Side-chain requirements of a nanobody against a KTSC domain

A binder that settles on exposed β-strands has to cover their nonpolar atoms while replacing the hydrogen bonds that their polar groups made with water. This was the problem posed by a KTSC domain-containing protein from Alphaproteobacteria, at a site formed by strands and their adjoining loops.

Target sequence: MPTMSGVVTIAQESRFQLTDEKGVSHLFLLSPHALAEDDDLEPLQREQARVRVTYEPARNILGYRARRIERI

Starting nanobody sequence: QVQLQESGGGLVQAGGSLRLSCAASERTFSLYVMGWYRQAPGKEREFVATIFTLGNTFYADSVKGRFTISRDNAKNTVYLQMNSLKPEDTAVYYCAAKLEGSFSGFPYWGQGTQVTVSS

Structure prediction before any mutation:
Amino acid sequence: MPTMSGVVTIAQESRFQLTDEKGVSHLFLLSPHALAEDDDLEPLQREQARVRVTYEPARNILGYRARRIERI
Amino acid sequence: QVQLQESGGGLVQAGGSLRLSCAASERTFSLYVMGWYRQAPGKEREFVATIFTLGNTFYADSVKGRFTISRDNAKNTVYLQMNSLKPEDTAVYYCAAKLEGSFSGFPYWGQGTQVTVSS
């Protein structure tokens, strides 16, 4: 399963924009259990935490589905 | 429009150091993600480093530990400190900028500065 690293630049509910290491922005839908038990999208965005996202293509064309997000 | 101007390039012996600067003509510079890219003759432009608005950084694997990107928002300037230079680092280095949160890649680019590393 592919991975992408970057910064969560916009987050709202279960959607987020990841801006990757090269400055390209991608849309993601957050899957259940993709975040560690004590984590959330809001702190990731606020801190501009560096993360690695494990993802798959969404069936619709509008982005990716994030299966796991790890702070790095 | 954001205008970007790189400086600090030149000829240096392998193992040497250079510091590149990129000045931006943009009053809201602190809201921009800044990056450095490079292009050697006959090759595609490649990513070197990015720095986000709160100062978090990313580097290409080939430069990690040798290059440091930094920014000075008061001077509207981003820097690339290049240490332990290798002949493989020879390229034109480009500064790039994008408003953080925008959906495009980097829309603004400088004209580049040549770095030549001799053995």
């Amino acid at each position: 399963m592919p991975t992408m690293s970057g910064v969560v630049t916009i987050a709202q509910e279960s959607r987020f924009q990841l801006t990757d290491e090269k400055g390209v922005s991608h849309l993601f839908l957050l899957s259940p259990h993709a975040l560690a038990e004590d984590d959330d999208l809001e702190p990731l965005q606020r801190e501009q935490a560096r993360v690695r996202v494990t993802y798959e293509p969404a069936r619709n064309i509008l982005g990716y589905r994030a299966r796991r997000i790890e702070r790095i | 429009q954001v205008q970007l101007q790189e400086s600090g390039g030149g000829l240096v012996q392998a193992g040497g150091s250079l510091r590149l600067s990129c000045a931006a003509s943009e009053r809201t510079f602190s809201l921009y993600v800044m990056g450095w890219y490079r292009q050697a003759p006959g090759k595609e432009r490649e990513f070197v480093a990015t720095i986000f608005t709160l100062g978090n950084t990313f580097y290409a694997d080939s430069v990690k530990g040798r290059f440091t990107i930094s920014r000075d928002n008061a001077k509207n300037t981003v820097y690339l400190q290049m240490n332990s230079l290798k002949p493989e680092d020879t390229a034109v280095y480009y500064c790039a900028a994008k408003l953080e949160g925008s959906f495009s890649g980097f829309p603004y680019w400088g004209q580049g500065t040549q770095v030549t590393v001799s053995s």

Numbering is sequential along each chain and follows no antibody scheme, and residues are the binder's unless assigned to the target. All structures and outcomes came from computation, and none from experiment.

In the starting model, framework residues Y37 and F47, with T50 of CDR2, met the target loop at E21 and K22. The rest of CDR2 reached across target V7 and T19 to Q48 and R50, while CDR3 lay near target T9, Q17, G23 and S25.

The first trial, S104->G, looked like a large improvement in predicted binding. The CDR3 serine had only grazed target G23, whereas glycine formed a main-chain hydrogen bond with the backbone of target S25. Removing the side chain probably let the loop approach the strand. This variant became the current lead.

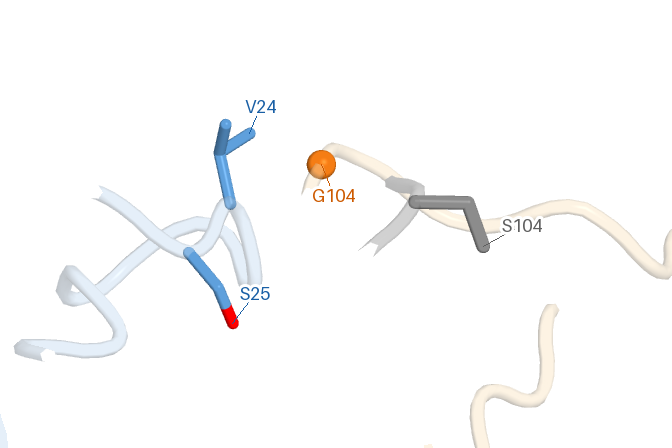
S104->G beside target V24 and S25, with the old side chain in gray, the new in orange and target residues in blue. Throughout, dashed lines are the polar contacts of just the one model drawn; a bond that most other predictions lack is treated as absent in the text.

The predicted consequence of F58->L, in trial 2, was greatly weakened binding. The CDR2 phenylalanine had rested against target G6, V7, E21 and R50, and with leucine the complex could not be modelled reliably. Hydrophobicity alone was apparently no substitute for the broad, flat ring.

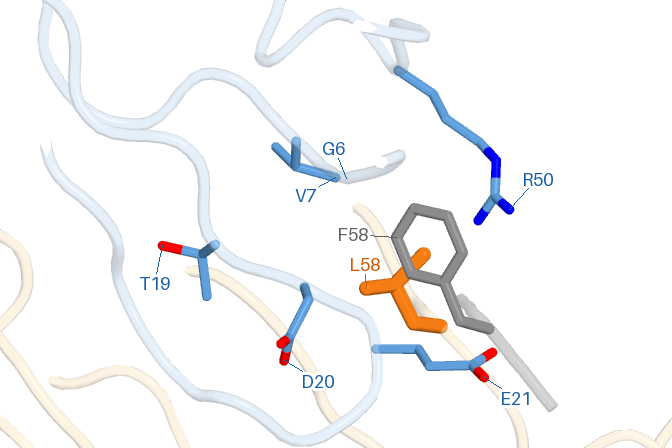
F58->L near target G6, V7, E21 and R50.

What F58->L/S102->R did to modelled binding in trial 3 was to weaken it severely. The lead had the F58 ring and a hydrogen bond from the S102 backbone to target S25, but the mutant found no dependable placement. Arginine thus failed to rescue the leucine, and its own effect remained unknown.

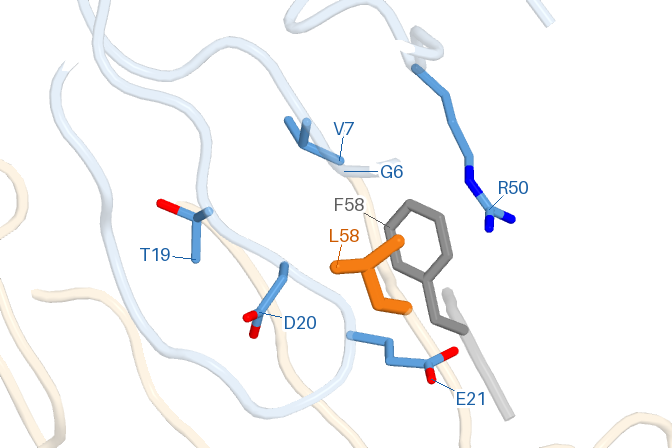
The F58->L mutation of trial 3, near target V7, E21 and R50.

With F52->Y/G104->T in place in trial 4, the binder was predicted to fall far short of the current lead. F52 had covered target V7 and T19, and G104 had bonded to target S25. Either the added hydroxyl or the branched threonine might have crowded the interface, but no trustworthy structure emerged to distinguish them.

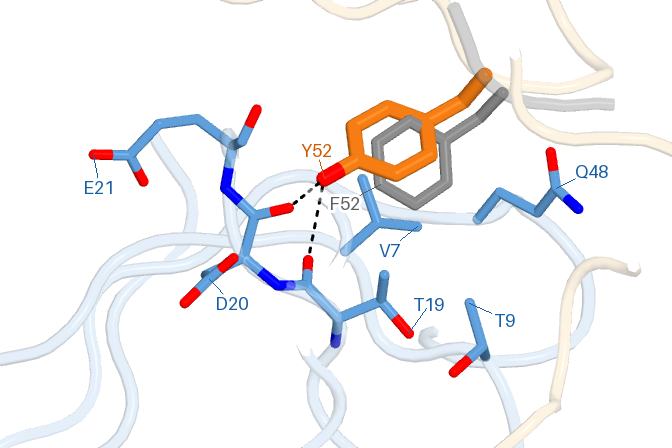
F52->Y near target V7, T9 and T19.

With L54->N, in trial 5, the binder was expected to grip the target less well. Asparagine kept this CDR2 position's packing and backbone hydrogen bond with target Q48 and added a bond to the backbone of target E47, while N56 gained contact with target R50. These contacts did not explain the decline, although desolvating an amide can cost more than its bond returns.

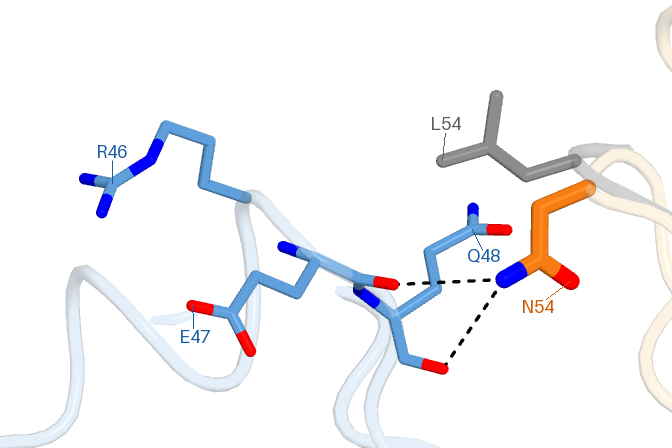
L54->N beside target R46, E47 and Q48.

As a result of K98->A, in trial 6, computed affinity decreased sharply. The CDR3 lysine had donated hydrogen bonds to target S25 and the backbone of target G23. Alanine has neither the reach nor the donor group for this, and its complex could not be placed with confidence.

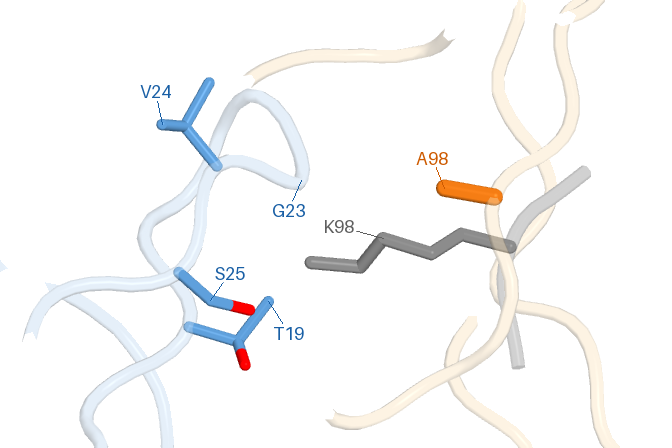
K98->A near target G23, V24 and S25.

The E100->L/S102->G mutant of trial 7 looked like an improvement in the predictions and became the current lead. Leucine stayed against target T9 but gave up glutamate's hydrogen bond to target Q48. The backbone at 102 kept its bond to target S25 and added one to target Q17. Elsewhere, T57 lost a backbone bond to target R50, and F58 lost contact with target G6. A more pliable CDR3 may have outweighed these losses, but neither mutation could be credited separately.

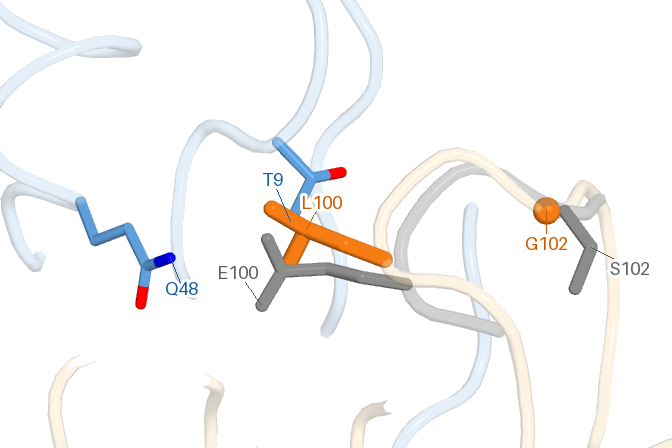
E100->L/S102->G with target T9 and Q48.

In trial 8, the computed consequence of G105->L was essentially preserved binding. Glycine had only brushed target G23 and V24. Leucine settled against that valine, and L100 gained contact with target Q48. The position seemed to tolerate bulk without profiting from it, so the mutation was not carried forward.

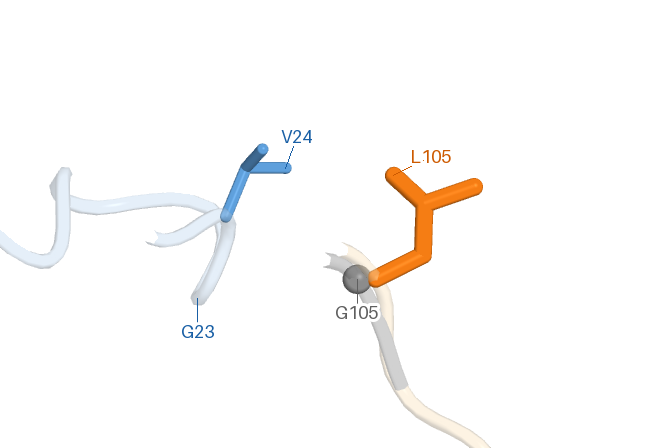
G105->L beside target G23 and V24.

The effect of F52->T/F58->N in trial 9 was to weaken predicted binding. Position 52 exchanged its packing against target V7, T9 and T19 for a hydrogen bond to target Q48. N58 still touched target E21 and bonded to target R50, but it too left target V7. The new polar bonds presumably did not repay the loss of nonpolar cover.

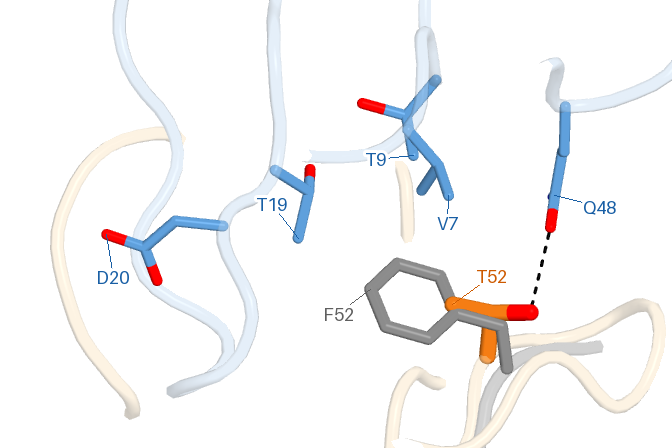
F52->T near target V7, T9, T19 and Q48.

With L54->Y/G102->I in place in trial 10, the modelled binder underperformed the current lead by a wide margin. Tyrosine extended the contact at 54 from target Q48 to target E47, while isoleucine kept the backbone bond to target S25 but lost that to target Q17. Bulk at either position could have been responsible.

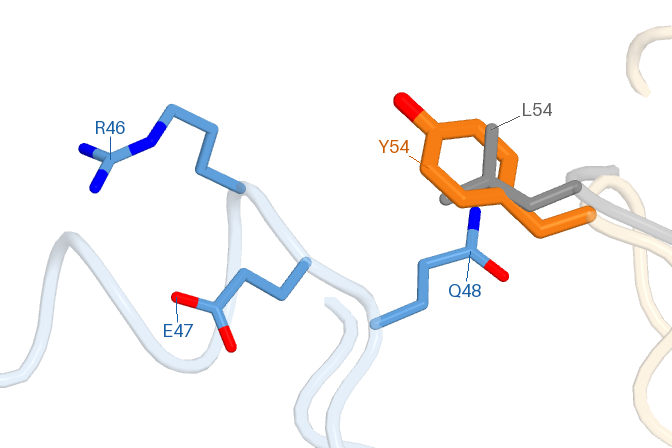
L54->Y beside target R46, E47 and Q48.

With L54->W alone, in trial 11, the predicted grip on the target was much poorer. Tryptophan lay against target Q48 as leucine had, so the contacts offered no explanation. Together with the asparagine and tyrosine variants, it suggested a preference for a moderately sized aliphatic side chain.

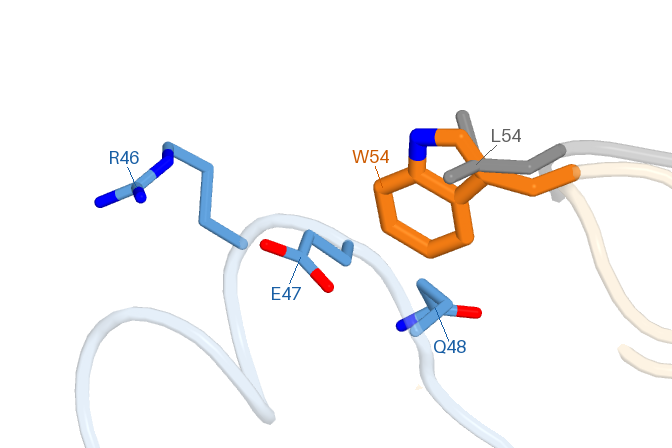
L54->W beside target R46, E47 and Q48.

As a result of F58->Y/F106->Q, in trial 12, expected affinity fell steeply. F58 had lain against target V7, E21 and R50, and F106 over target G23, where the absence of a side chain lets a ring approach the backbone. The mutant gave no reliable complex, and the loss could not be apportioned.

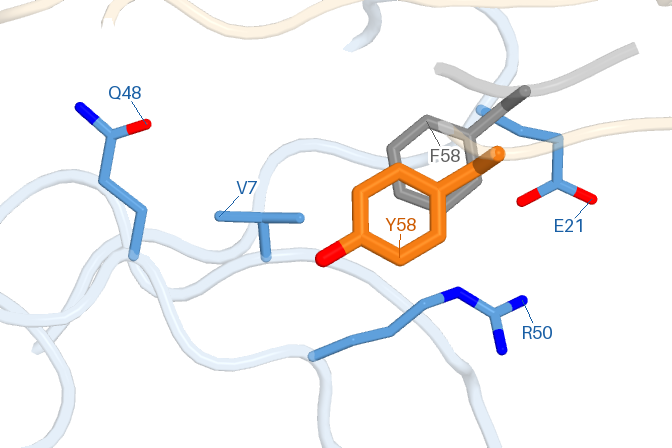
F58->Y near target V7, E21 and R50.

The F52->D/G105->R mutant of trial 13 looked like a long step backward in computed binding. F52 had covered target V7, T9 and T19, whereas G105 had scarcely reached target G23 and V24. The new binding mode was uncertain. A carboxylate against methyl-bearing side chains was a plausible liability, though arginine may also have contributed.

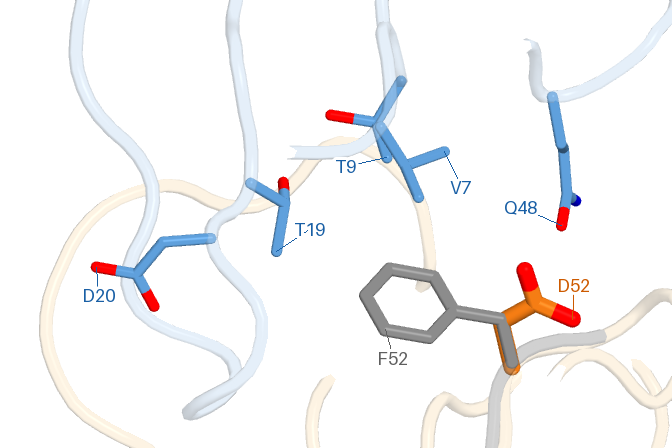
F52->D, laid onto the earlier design's pose, near target V7, T9 and T19.

The predicted consequence of N56->P/L100->Q, in trial 14, was strengthened binding, and this variant became the current lead. N56 had made only glancing contact with target V7 and Q48, whereas proline nestled against target Q48 and R50. Glutamine retained contact with target T9 and restored the hydrogen bond to target Q48, and F58 regained target G6. A stiffer CDR2 and an uncharged hydrogen-bonding partner may both have helped, but they were not tested apart.

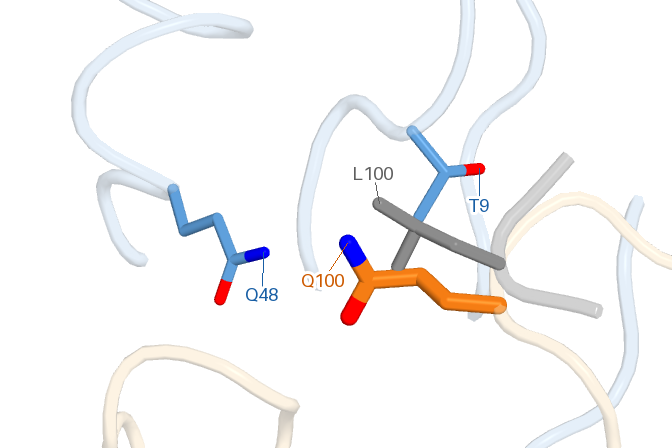
L100->Q beside target T9 and Q48.

What G101->E/G104->E did in trial 15 was to weaken modelled binding. The glycines had made backbone hydrogen bonds to target Q17 and S25, respectively. E101 instead leaned on target I10, and E104 only skimmed target G23 and S25. F103 gained contact with target S25 and H26, apparently too little to replace the lost bonds.

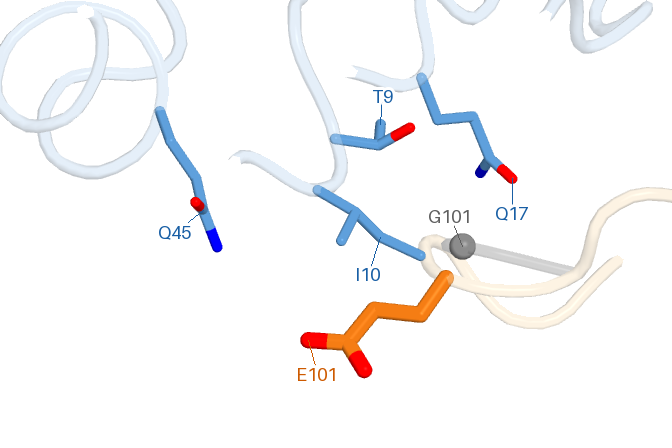
G101->E near target T9, I10 and Q17.

With K98->A in place again in trial 16, the binder was predicted to trail the current lead badly. The lysine's bonds to target G23 and S25 vanished, and alanine made no lasting contact. A backbone bond gained between G102 and target Q17 did not compensate, implying that the lysine mattered in both backgrounds.

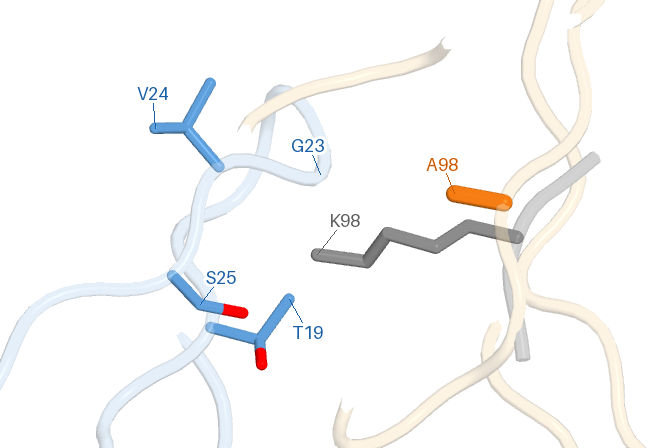
K98->A in trial 16, near target T19, G23 and S25.

With F58->Y alone, in trial 17, the binder was computed to hold the target less firmly. Tyrosine kept target V7, E21 and R50 but lost target G6. P56 also lost contact with target R50, and G101 its bond to target Q17, although T57 gained a backbone bond to target R50 and F103 reached target S25 and H26. The hydroxyl may have shifted the binder's seating. The decline was milder than in trial 12, hinting that F106->Q had added harm there, though the leads differed.

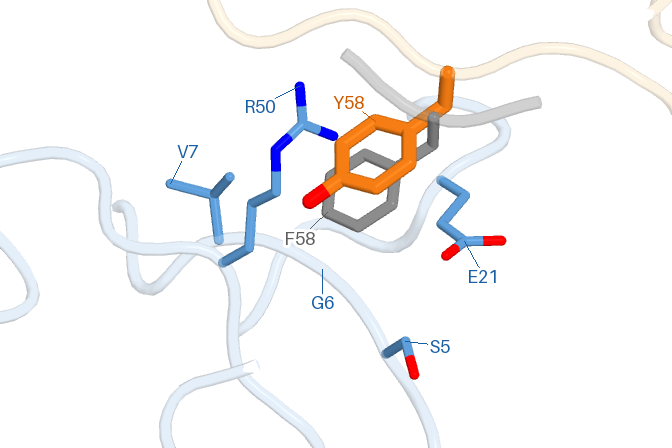
F58->Y near target G6, V7, E21 and R50.

The best design overall was that of trial 14, which carried N56->P/E100->Q/S102->G/S104->G relative to the start. It had a confidently modelled interface and was predicted to bind far better than the starting nanobody.

Final sequence: QVQLQESGGGLVQAGGSLRLSCAASERTFSLYVMGWYRQAPGKEREFVATIFTLGPTFYADSVKGRFTISRDNAKNTVYLQMNSLKPEDTAVYYCAAKLQGGFGGFPYWGQGTQVTVSS

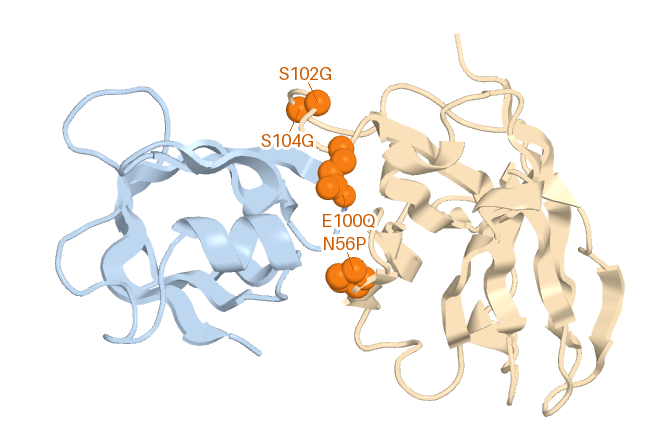
The final complex, with the target in pale blue, the binder in pale orange and side chains that differ from the start as orange spheres.

In CDR2, the predictions favored phenylalanine at 58 and, on the evidence of paired mutations only, at 52, both covering the patch around target V7. They also favored leucine at 54 beside target Q48, and proline at 56 together with glutamine at CDR3 position 100. Elsewhere in CDR3, they favored lysine at 98 to bond with target G23 and S25, and glycine at 101, 102 and most clearly 104, presenting bare backbone to target Q17 and S25. The best design retained F106 over target G23, along with the untested Y37, F47, T50 and T53 contacts, while leucine at 105 was merely tolerated. The predictions argued against truncating K98, replacing the CDR2 phenylalanines even with tyrosine, placing an amide or a large ring at 54, and adding bulk or charge where the CDR3 backbone met the target strands.